User: The target is a thiol:disulfide interchange protein from Alteromonadaceae. Where does this 71-residue minibinder sit on it?

Target: MKKLTSLLFALVLFPLAACAEQFKEGTHYTVLAKAATAQPEVKEFFSFYCPHCYSFEPIVAKIKQDLPADASFKKSHVDFMPRNNKPVAQGLGKSLAALELLKAEDAGVAAIFNHLHKDKKRFASMAEVRDVVVNKAGVEPTKYDSAYNSFMAAGRANQMQTEQRSFNIRSVPTFIVNGKYQIELGSVKSEEEYVALVKFLLNKK

Starting binder: MSAFDRMSREDQVRLILSWLREAGLINGGYMEYNLFIDHIKRKLYEEFGVDATDDEMYDFYSDVFYYAKAQ

Here is the predicted structure of the unmutated complex.
Amino acid sequence: MKKLTSLLFALVLFPLAACAEQFKEGTHYTVLAKAATAQPEVKEFFSFYCPHCYSFEPIVAKIKQDLPADASFKKSHVDFMPRNNKPVAQGLGKSLAALELLKAEDAGVAAIFNHLHKDKKRFASMAEVRDVVVNKAGVEPTKYDSAYNSFMAAGRANQMQTEQRSFNIRSVPTFIVNGKYQIELGSVKSEEEYVALVKFLLNKK
Amino acid sequence: MSAFDRMSREDQVRLILSWLREAGLINGGYMEYNLFIDHIKRKLYEEFGVDATDDEMYDFYSDVFYYAKAQ
């Protein structure tokens, strides 16, 4: 009688313990040997040329929508895609910086991604990127040119390259939370699970 | 014209995907961009004598991603 009661009690406790452990180091995220950021932050290393990054945009939108008020979401463009057009690979980061300055990031990001992945077109030069931003995202041409050629956009673009090297980014997309926790892509399946994982890591110090 | 160039685009994509699986280079349906290019350029040269450009490799990378995602 007591052995059966103890066995039944142990079985009840086992499910409760399993439910308490939602996300695990080594499975859902890794811990980098870096200090945490001063403020909660989600950073996405990406390229506009990356099909996987494009497919993740609905998840990114949900993460941004549900982001805690004290947290930020930052994109950081890598310089290794496209491989055979370094001016475009580097210039796309500067375009992103210009769009940030103009508060046109969401429209501009969507326009550039759609040009590459929906319309299946490429960029021979940054002039073609400008045409997409102006014609598809509705950014005023003179304002885009001023922002794109500004010291602020150049400084932000240089920051993206410094971050890429500091975090040793070799594949995209890569999500770093609080400068310290790297998300294991494919460890969860749904948008809700990704949002939950991000919130878990944002609160982990 | 190589035997690879005579294949349909879908058959080319399926072949490339099969090579990635054989090499263990797909993790969760994803692969590093530069690793994909270098591996598949080498396979195309070795198997068919095809000297593919980086632009052609990007097009295959994109097609293989969307094909694998749709499976």
């Amino acid at each position: 009688m007591k052995k059966l009661t103890s066995l039944l009690f142990a079985l009840v406790l086992f499910p409760l313990a399993a439910c308490a452990e939602q996300f695990k180091e080594g499975t859902h995220y890794t811990v980098l040997a870096k200090a945490a950021t001063a403020q909660p932050e989600v950073k996405e290393f990406f390229s506009f040329y990356c099909p996987h990054c494009y497919s993740f945009e609905p998840i990114v939108a949900k993460i941004k929508q549900d982001l805690p008020a004290d947290a930020s979401f930052k994109k950081s463009h890598v310089d290794f895609m496209p491989r055979n057009n370094k001016p475009v690979a580097q210039g796309l980061g500067k375009s992103l910086a210009a769009l940030e300055l103009l508060k046109a990031e969401d429209a501009g990001v969507a326009a550039i991604f759609n040009h590459l992945h929906k319309d299946k077109k490429r960029f021979a030069s940054m002039a073609e990127v400008r045409d997409v931003v102006v014609n598809k995202a509705g950014v005023e041409p003179t304002k885009y040119d001023s922002a794109y050629n500004s010291f602020m956009a150049a400084g932000r673009a240089n920051q993206m390259q410094t971050e890429q090297r500091s975090f040793n980014i070799r594949s995209v997309p890569t999500f770093i939370v609080n400068g310290k926790y790297q998300i294991e892509l494919g460890s969860v399946k749904s948008e809700e699970e990704y949002v939950a994982l991000v919130k878990f890591l944002l609160n982990k110090k | 014209m190589s035997a690879f160039d005579r294949m349909s685009r879908e058959d080319q994509v399926r072949l490339i995907l099969s090579w990635l699986r054989e090499a263990g280079l797909i993790n969760g349906g994803y692969m590093e961009y530069n690793l994909f290019i270098d591996h598949i350029k080498r396979k195309l040269y070795e198997e068919f004598g095809v000297d593919a450009t980086d632009d052609e490799m990007y097009d295959f990378y994109s097609d293989v991603f969307y094909y694998a995602k749709a499976q």

Expert: The modelled site includes the target's helical Pro51, His52, Ser55 and His117, and loop residues such as Tyr49, Met81, Arg83 and Arg122. None of these binders has been made or tested, so structures and outcomes alike are predictions.

User: The binder's Phe65, in helix 3, rests against the target's Pro51, His52 and Ser55. Could phenylalanine 65 to glutamine give a tighter hold?

Expert: No, a far looser hold is predicted. The variant has no reliable placement, probably because glutamine cannot replace the ring's broad nonpolar surface.

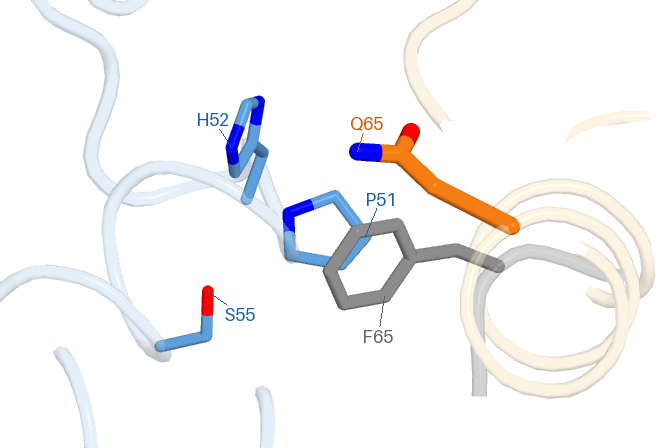
Phenylalanine 65 to glutamine, laid onto the earlier pose, with the old side chain gray, the new one orange, and target Pro51, His52 and Ser55 blue. Throughout, dashed lines are the polar contacts of just the one model drawn; a bond that most other predictions lack is treated as absent in the text.

User: The binder's Ser62 grazes the target's Pro51 and Lys120. Does serine 62 to asparagine do anything to binding?

Expert: Yes, it strengthens predicted binding, and this becomes the current lead. Asn62 packs against Pro51, apparently closing a gap that serine leaves.

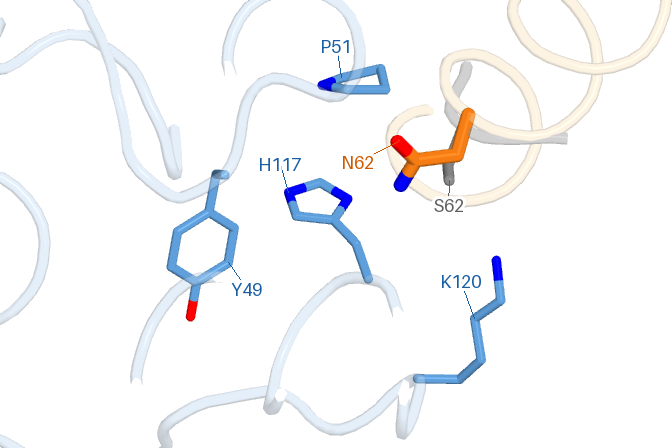
Serine 62 to asparagine, near target Pro51 and Lys120.

User: Would asparagine 62 to glutamate, at that Pro51 contact, help or hurt?

Expert: It is predicted to hurt badly. Glu62 gains a hydrogen bond to the target's His117 and a salt bridge with Lys120, while the binder's Asn34 loses its bond to target Arg83. Partly burying a charge may cost more than the new pairings repay.

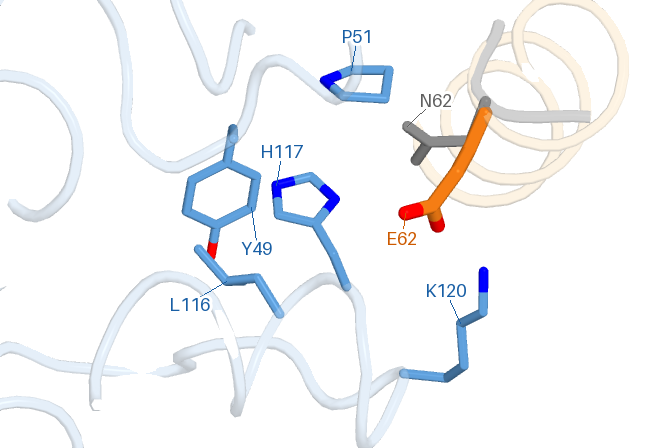
Asparagine 62 to glutamate, near target Pro51, His117 and Lys120.

User: The binder's Tyr58, also in helix 3, hydrogen-bonds to the target's Tyr49 backbone and lies against Tyr49, Met81 and Arg122. Does tyrosine 58 to phenylalanine make the binder stickier?

Expert: No, far less sticky in the prediction. The ring still meets Tyr49 and Arg122, but the Met81 contact, the backbone bond and the binder's Asn34 bond to Arg83 disappear. The missing hydroxyl is the likely cause.

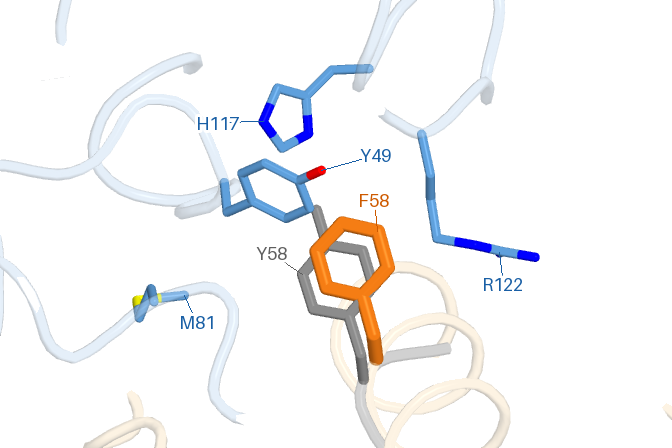
Tyrosine 58 to phenylalanine, near target Tyr49, Met81 and Arg122.

User: In helix 2, the binder's Asn34 hydrogen-bonds to target Arg83. Relative to the current lead, is asparagine 34 to aspartate tighter or looser?

Expert: Looser, as computed. Asp34 forms a salt bridge with Arg83 and other contacts appear elsewhere, so the contacts don't explain the decline.

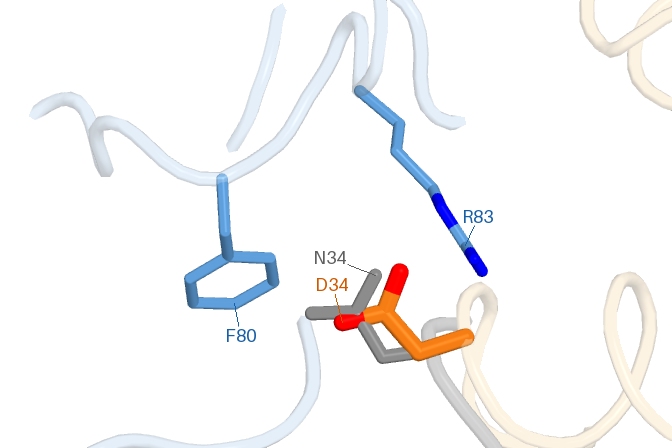
Asparagine 34 to aspartate, near target Phe80 and Arg83.

User: Back at the binder's Tyr58, with its packing and backbone bond, could tyrosine 58 to isoleucine tighten the hold?

Expert: No, the expected hold is much looser, and no dependable bound arrangement emerges. Isoleucine lacks both a ring and a side-chain hydrogen-bond donor, suggesting that greasiness alone is insufficient here.

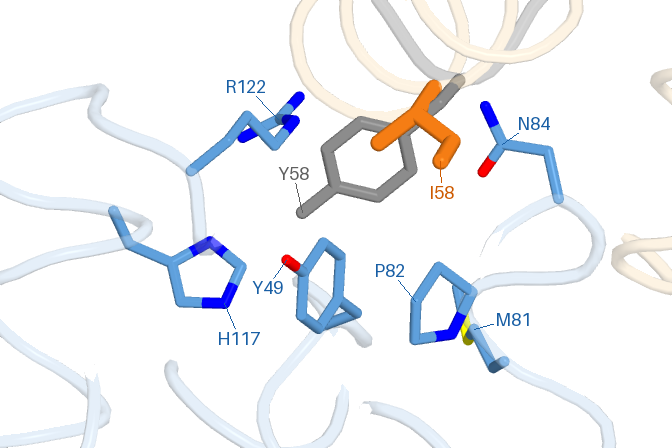
Tyrosine 58 to isoleucine, near target Tyr49, Met81 and Arg122.

User: The binder's Asp38, in helix 2, forms a salt bridge with target Arg83. Does aspartate 38 to glutamate affect binding at all?

Expert: Yes, it weakens modelled binding. Glu38 keeps the charge but finds no lasting partner on the target. Its extra methylene probably carries the carboxylate out of position.

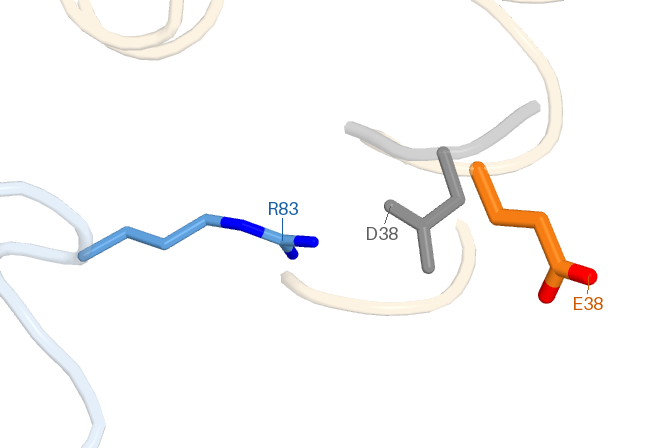
Aspartate 38 to glutamate, near target Arg83.

User: The binder's loop residue Glu32 touches target Ser171. Would glutamate 32 to glutamine help or hurt?

Expert: Hurt, according to the prediction. Gln32 still touches Ser171. Losing attraction to the target's nearby Arg170 is conceivable, but the contacts give no clear reason.

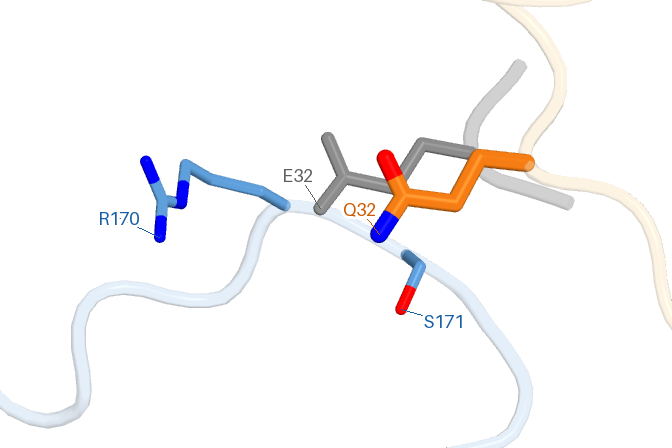
Glutamate 32 to glutamine, near target Arg170 and Ser171.

User: With Asn62 in the current lead, does phenylalanine 65 to glutamine, replacing the ring on target Pro51, His52 and Ser55, make the binder stickier?

Expert: No, it is predicted to be far less sticky. As in the first round, its placement is uncertain, so Asn62 seems unable to compensate for the ring.

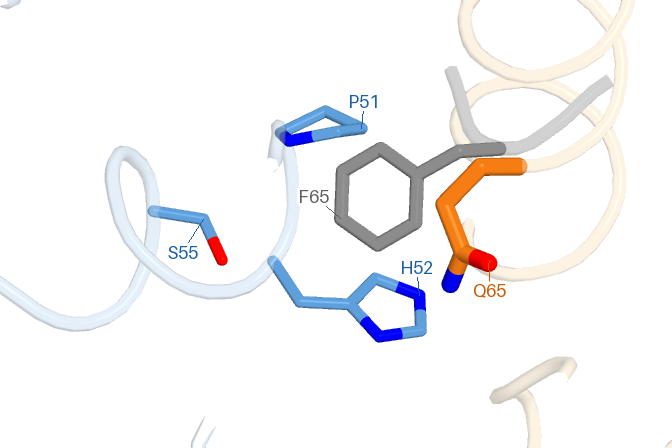
Phenylalanine 65 to glutamine, laid onto the earlier pose, near target Pro51, His52 and Ser55.

User: Is tyrosine 58 to tryptophan tighter or looser, given the old ring's contacts with target Tyr49, Met81 and Arg122?

Expert: Tighter, by prediction, and it joins Asn62 in the current lead. Trp58 keeps the Tyr49 backbone bond and the packing against Tyr49 and Arg122, trading Met81 for the target's Leu116. The indole NH presumably replaces the hydroxyl as donor, while the larger ring fills more space.

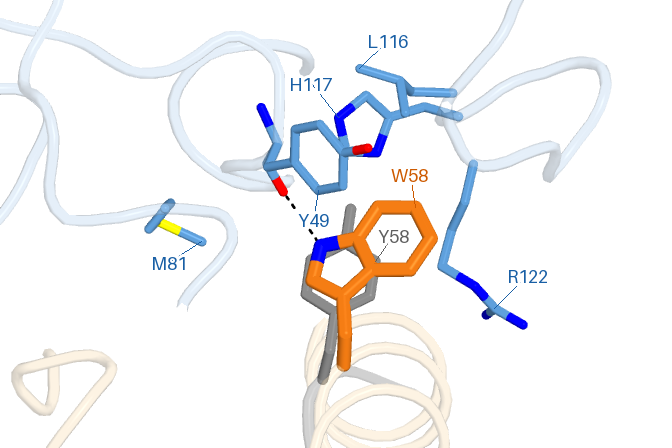
Tyrosine 58 to tryptophan, near target Tyr49, Leu116 and Arg122.

User: The binder's Asn62 leans on target Pro51. Could asparagine 62 to threonine give a tighter hold?

Expert: No, the computed hold stays similar, and Asn62 remains. Thr62 also reaches Pro51, and the binder's Asp63 gains a salt bridge with target Lys120. Either neutral side chain seems large enough for the gap.

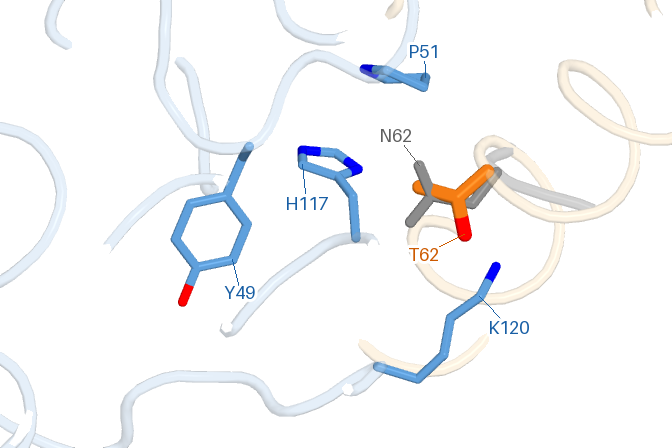
Asparagine 62 to threonine, near target Pro51 and Lys120.

User: The binder's Trp58 engages target Tyr49, Leu116 and Arg122. Does tryptophan 58 to glutamate do anything to binding?

Expert: Yes, it greatly weakens predicted binding. Glu58 only brushes Tyr49, and the binder's Asn62 comes away from Pro51. A carboxylate can neither donate the backbone bond nor cover the ring's area, which likely explains the loss.

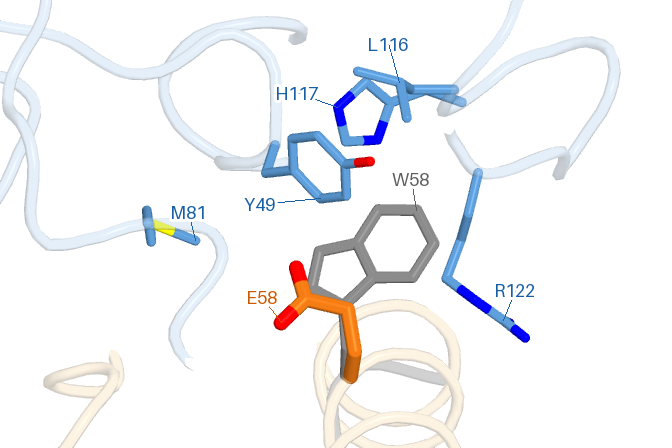
Tryptophan 58 to glutamate, near target Tyr49, Leu116 and Arg122.

User: In helix 2, the binder's Ile37 sits against target Arg83. Would isoleucine 37 to valine help or hurt?

Expert: It is predicted to help, so the current lead takes this mutation. Val37 still meets Arg83, and the binder's Tyr61 regains contact with target Met81. The smaller side chain may let the helices settle more comfortably.

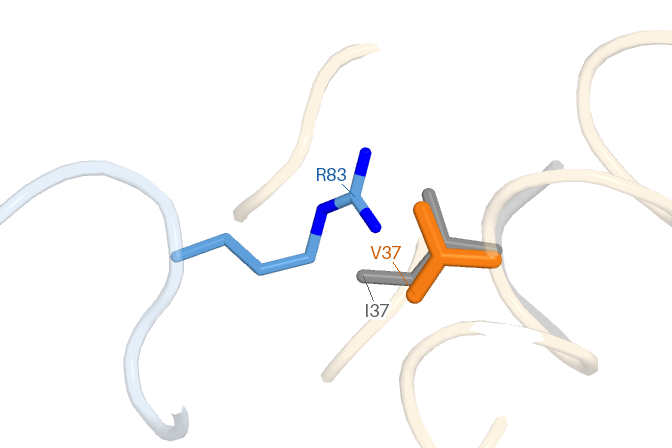
Isoleucine 37 to valine, near target Arg83.

User: The binder's loop residue Gly29 hardly reaches target His52. Does glycine 29 to valine make the binder stickier?

Expert: Yes, stickier as modelled, and Val29 is carried forward. It too only skims His52, so the contacts don't explain the gain. Valine might stiffen the loop.

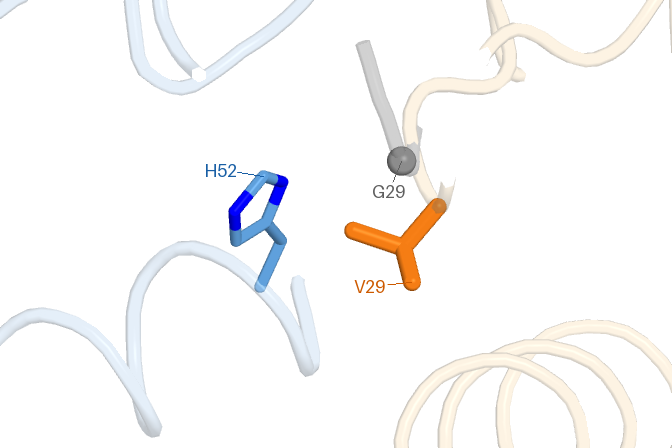
Glycine 29 to valine, near target His52.

User: The binder's Glu32 now touches target Arg170 and Ser171, with a salt bridge to Arg170. Is glutamate 32 to arginine tighter or looser than the current lead?

Expert: Neither; predicted affinity is about the same, and Glu32 stays. Arg32 lies against Arg170 despite their like charges. That packing may offset the lost bridge, and charge alone cannot explain the earlier glutamine result.

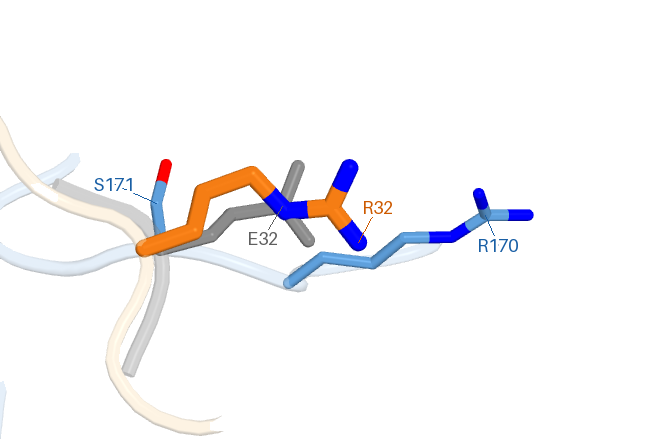
Glutamate 32 to arginine, near target Arg170 and Ser171.

User: The binder's Tyr66, in helix 3, contacts target Pro51. Could tyrosine 66 to leucine tighten the hold?

Expert: No, the predicted hold stays similar, so Tyr66 is kept. Leu66 makes no persistent target contact, and the binder's Glu32 loses its bridge to Arg170. Both interactions appear dispensable.

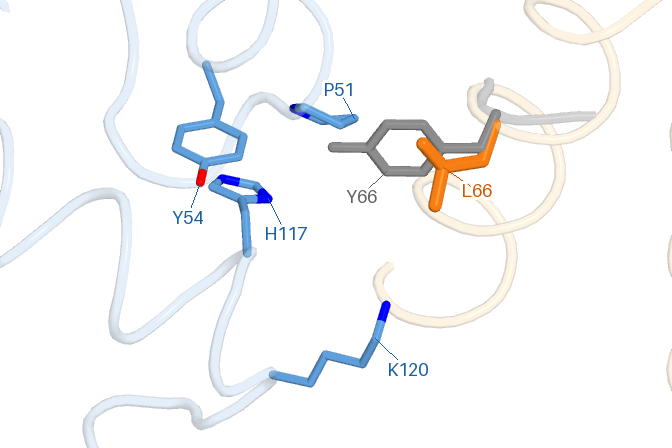
Tyrosine 66 to leucine, near target Pro51 and His117.

User: Which design comes out best overall?

Expert: The one combining glycine 29 to valine, isoleucine 37 to valine, tyrosine 58 to tryptophan and serine 62 to asparagine. It is predicted to bind far better than the start, with a confidently modelled interface.

Its sequence: MSAFDRMSREDQVRLILSWLREAGLINGVYMEYNLFVDHIKRKLYEEFGVDATDDEMWDFYNDVFYYAKAQ

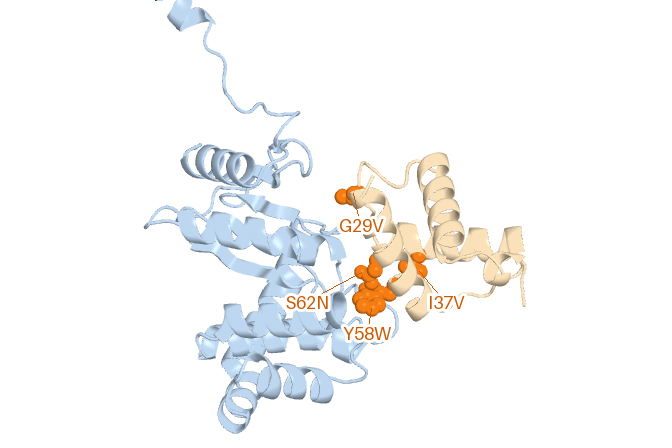
The final complex, with the target pale blue, the binder pale orange, and side chains that differ from the start as orange spheres.

User: What does this target want from a binder?

Expert: The predictions favor two aromatic anchors on binder helix 3. Position 58 needs a ring that can donate a hydrogen bond to the target's Tyr49 backbone, preferably tryptophan, while Phe65 covers the target's Pro51, His52 and Ser55. Between them, position 62 suits neutral asparagine or threonine.

Around the target's Arg83, they favor the binder's Asn34, a compact Val37 and a short Asp38. The binder's Asp54, Asp55 and Asp59 add salt bridges to target Arg83 or Arg122, though no round varies them. Valine is preferred to glycine at binder position 29, while 32 tolerates arginine and 66 tolerates leucine.

The predictions argue against losing the ring or donor at 58, and against glutamine at 32 or 65, aspartate at 34, and glutamate at 38 or 62, even where the mutation creates a new salt bridge.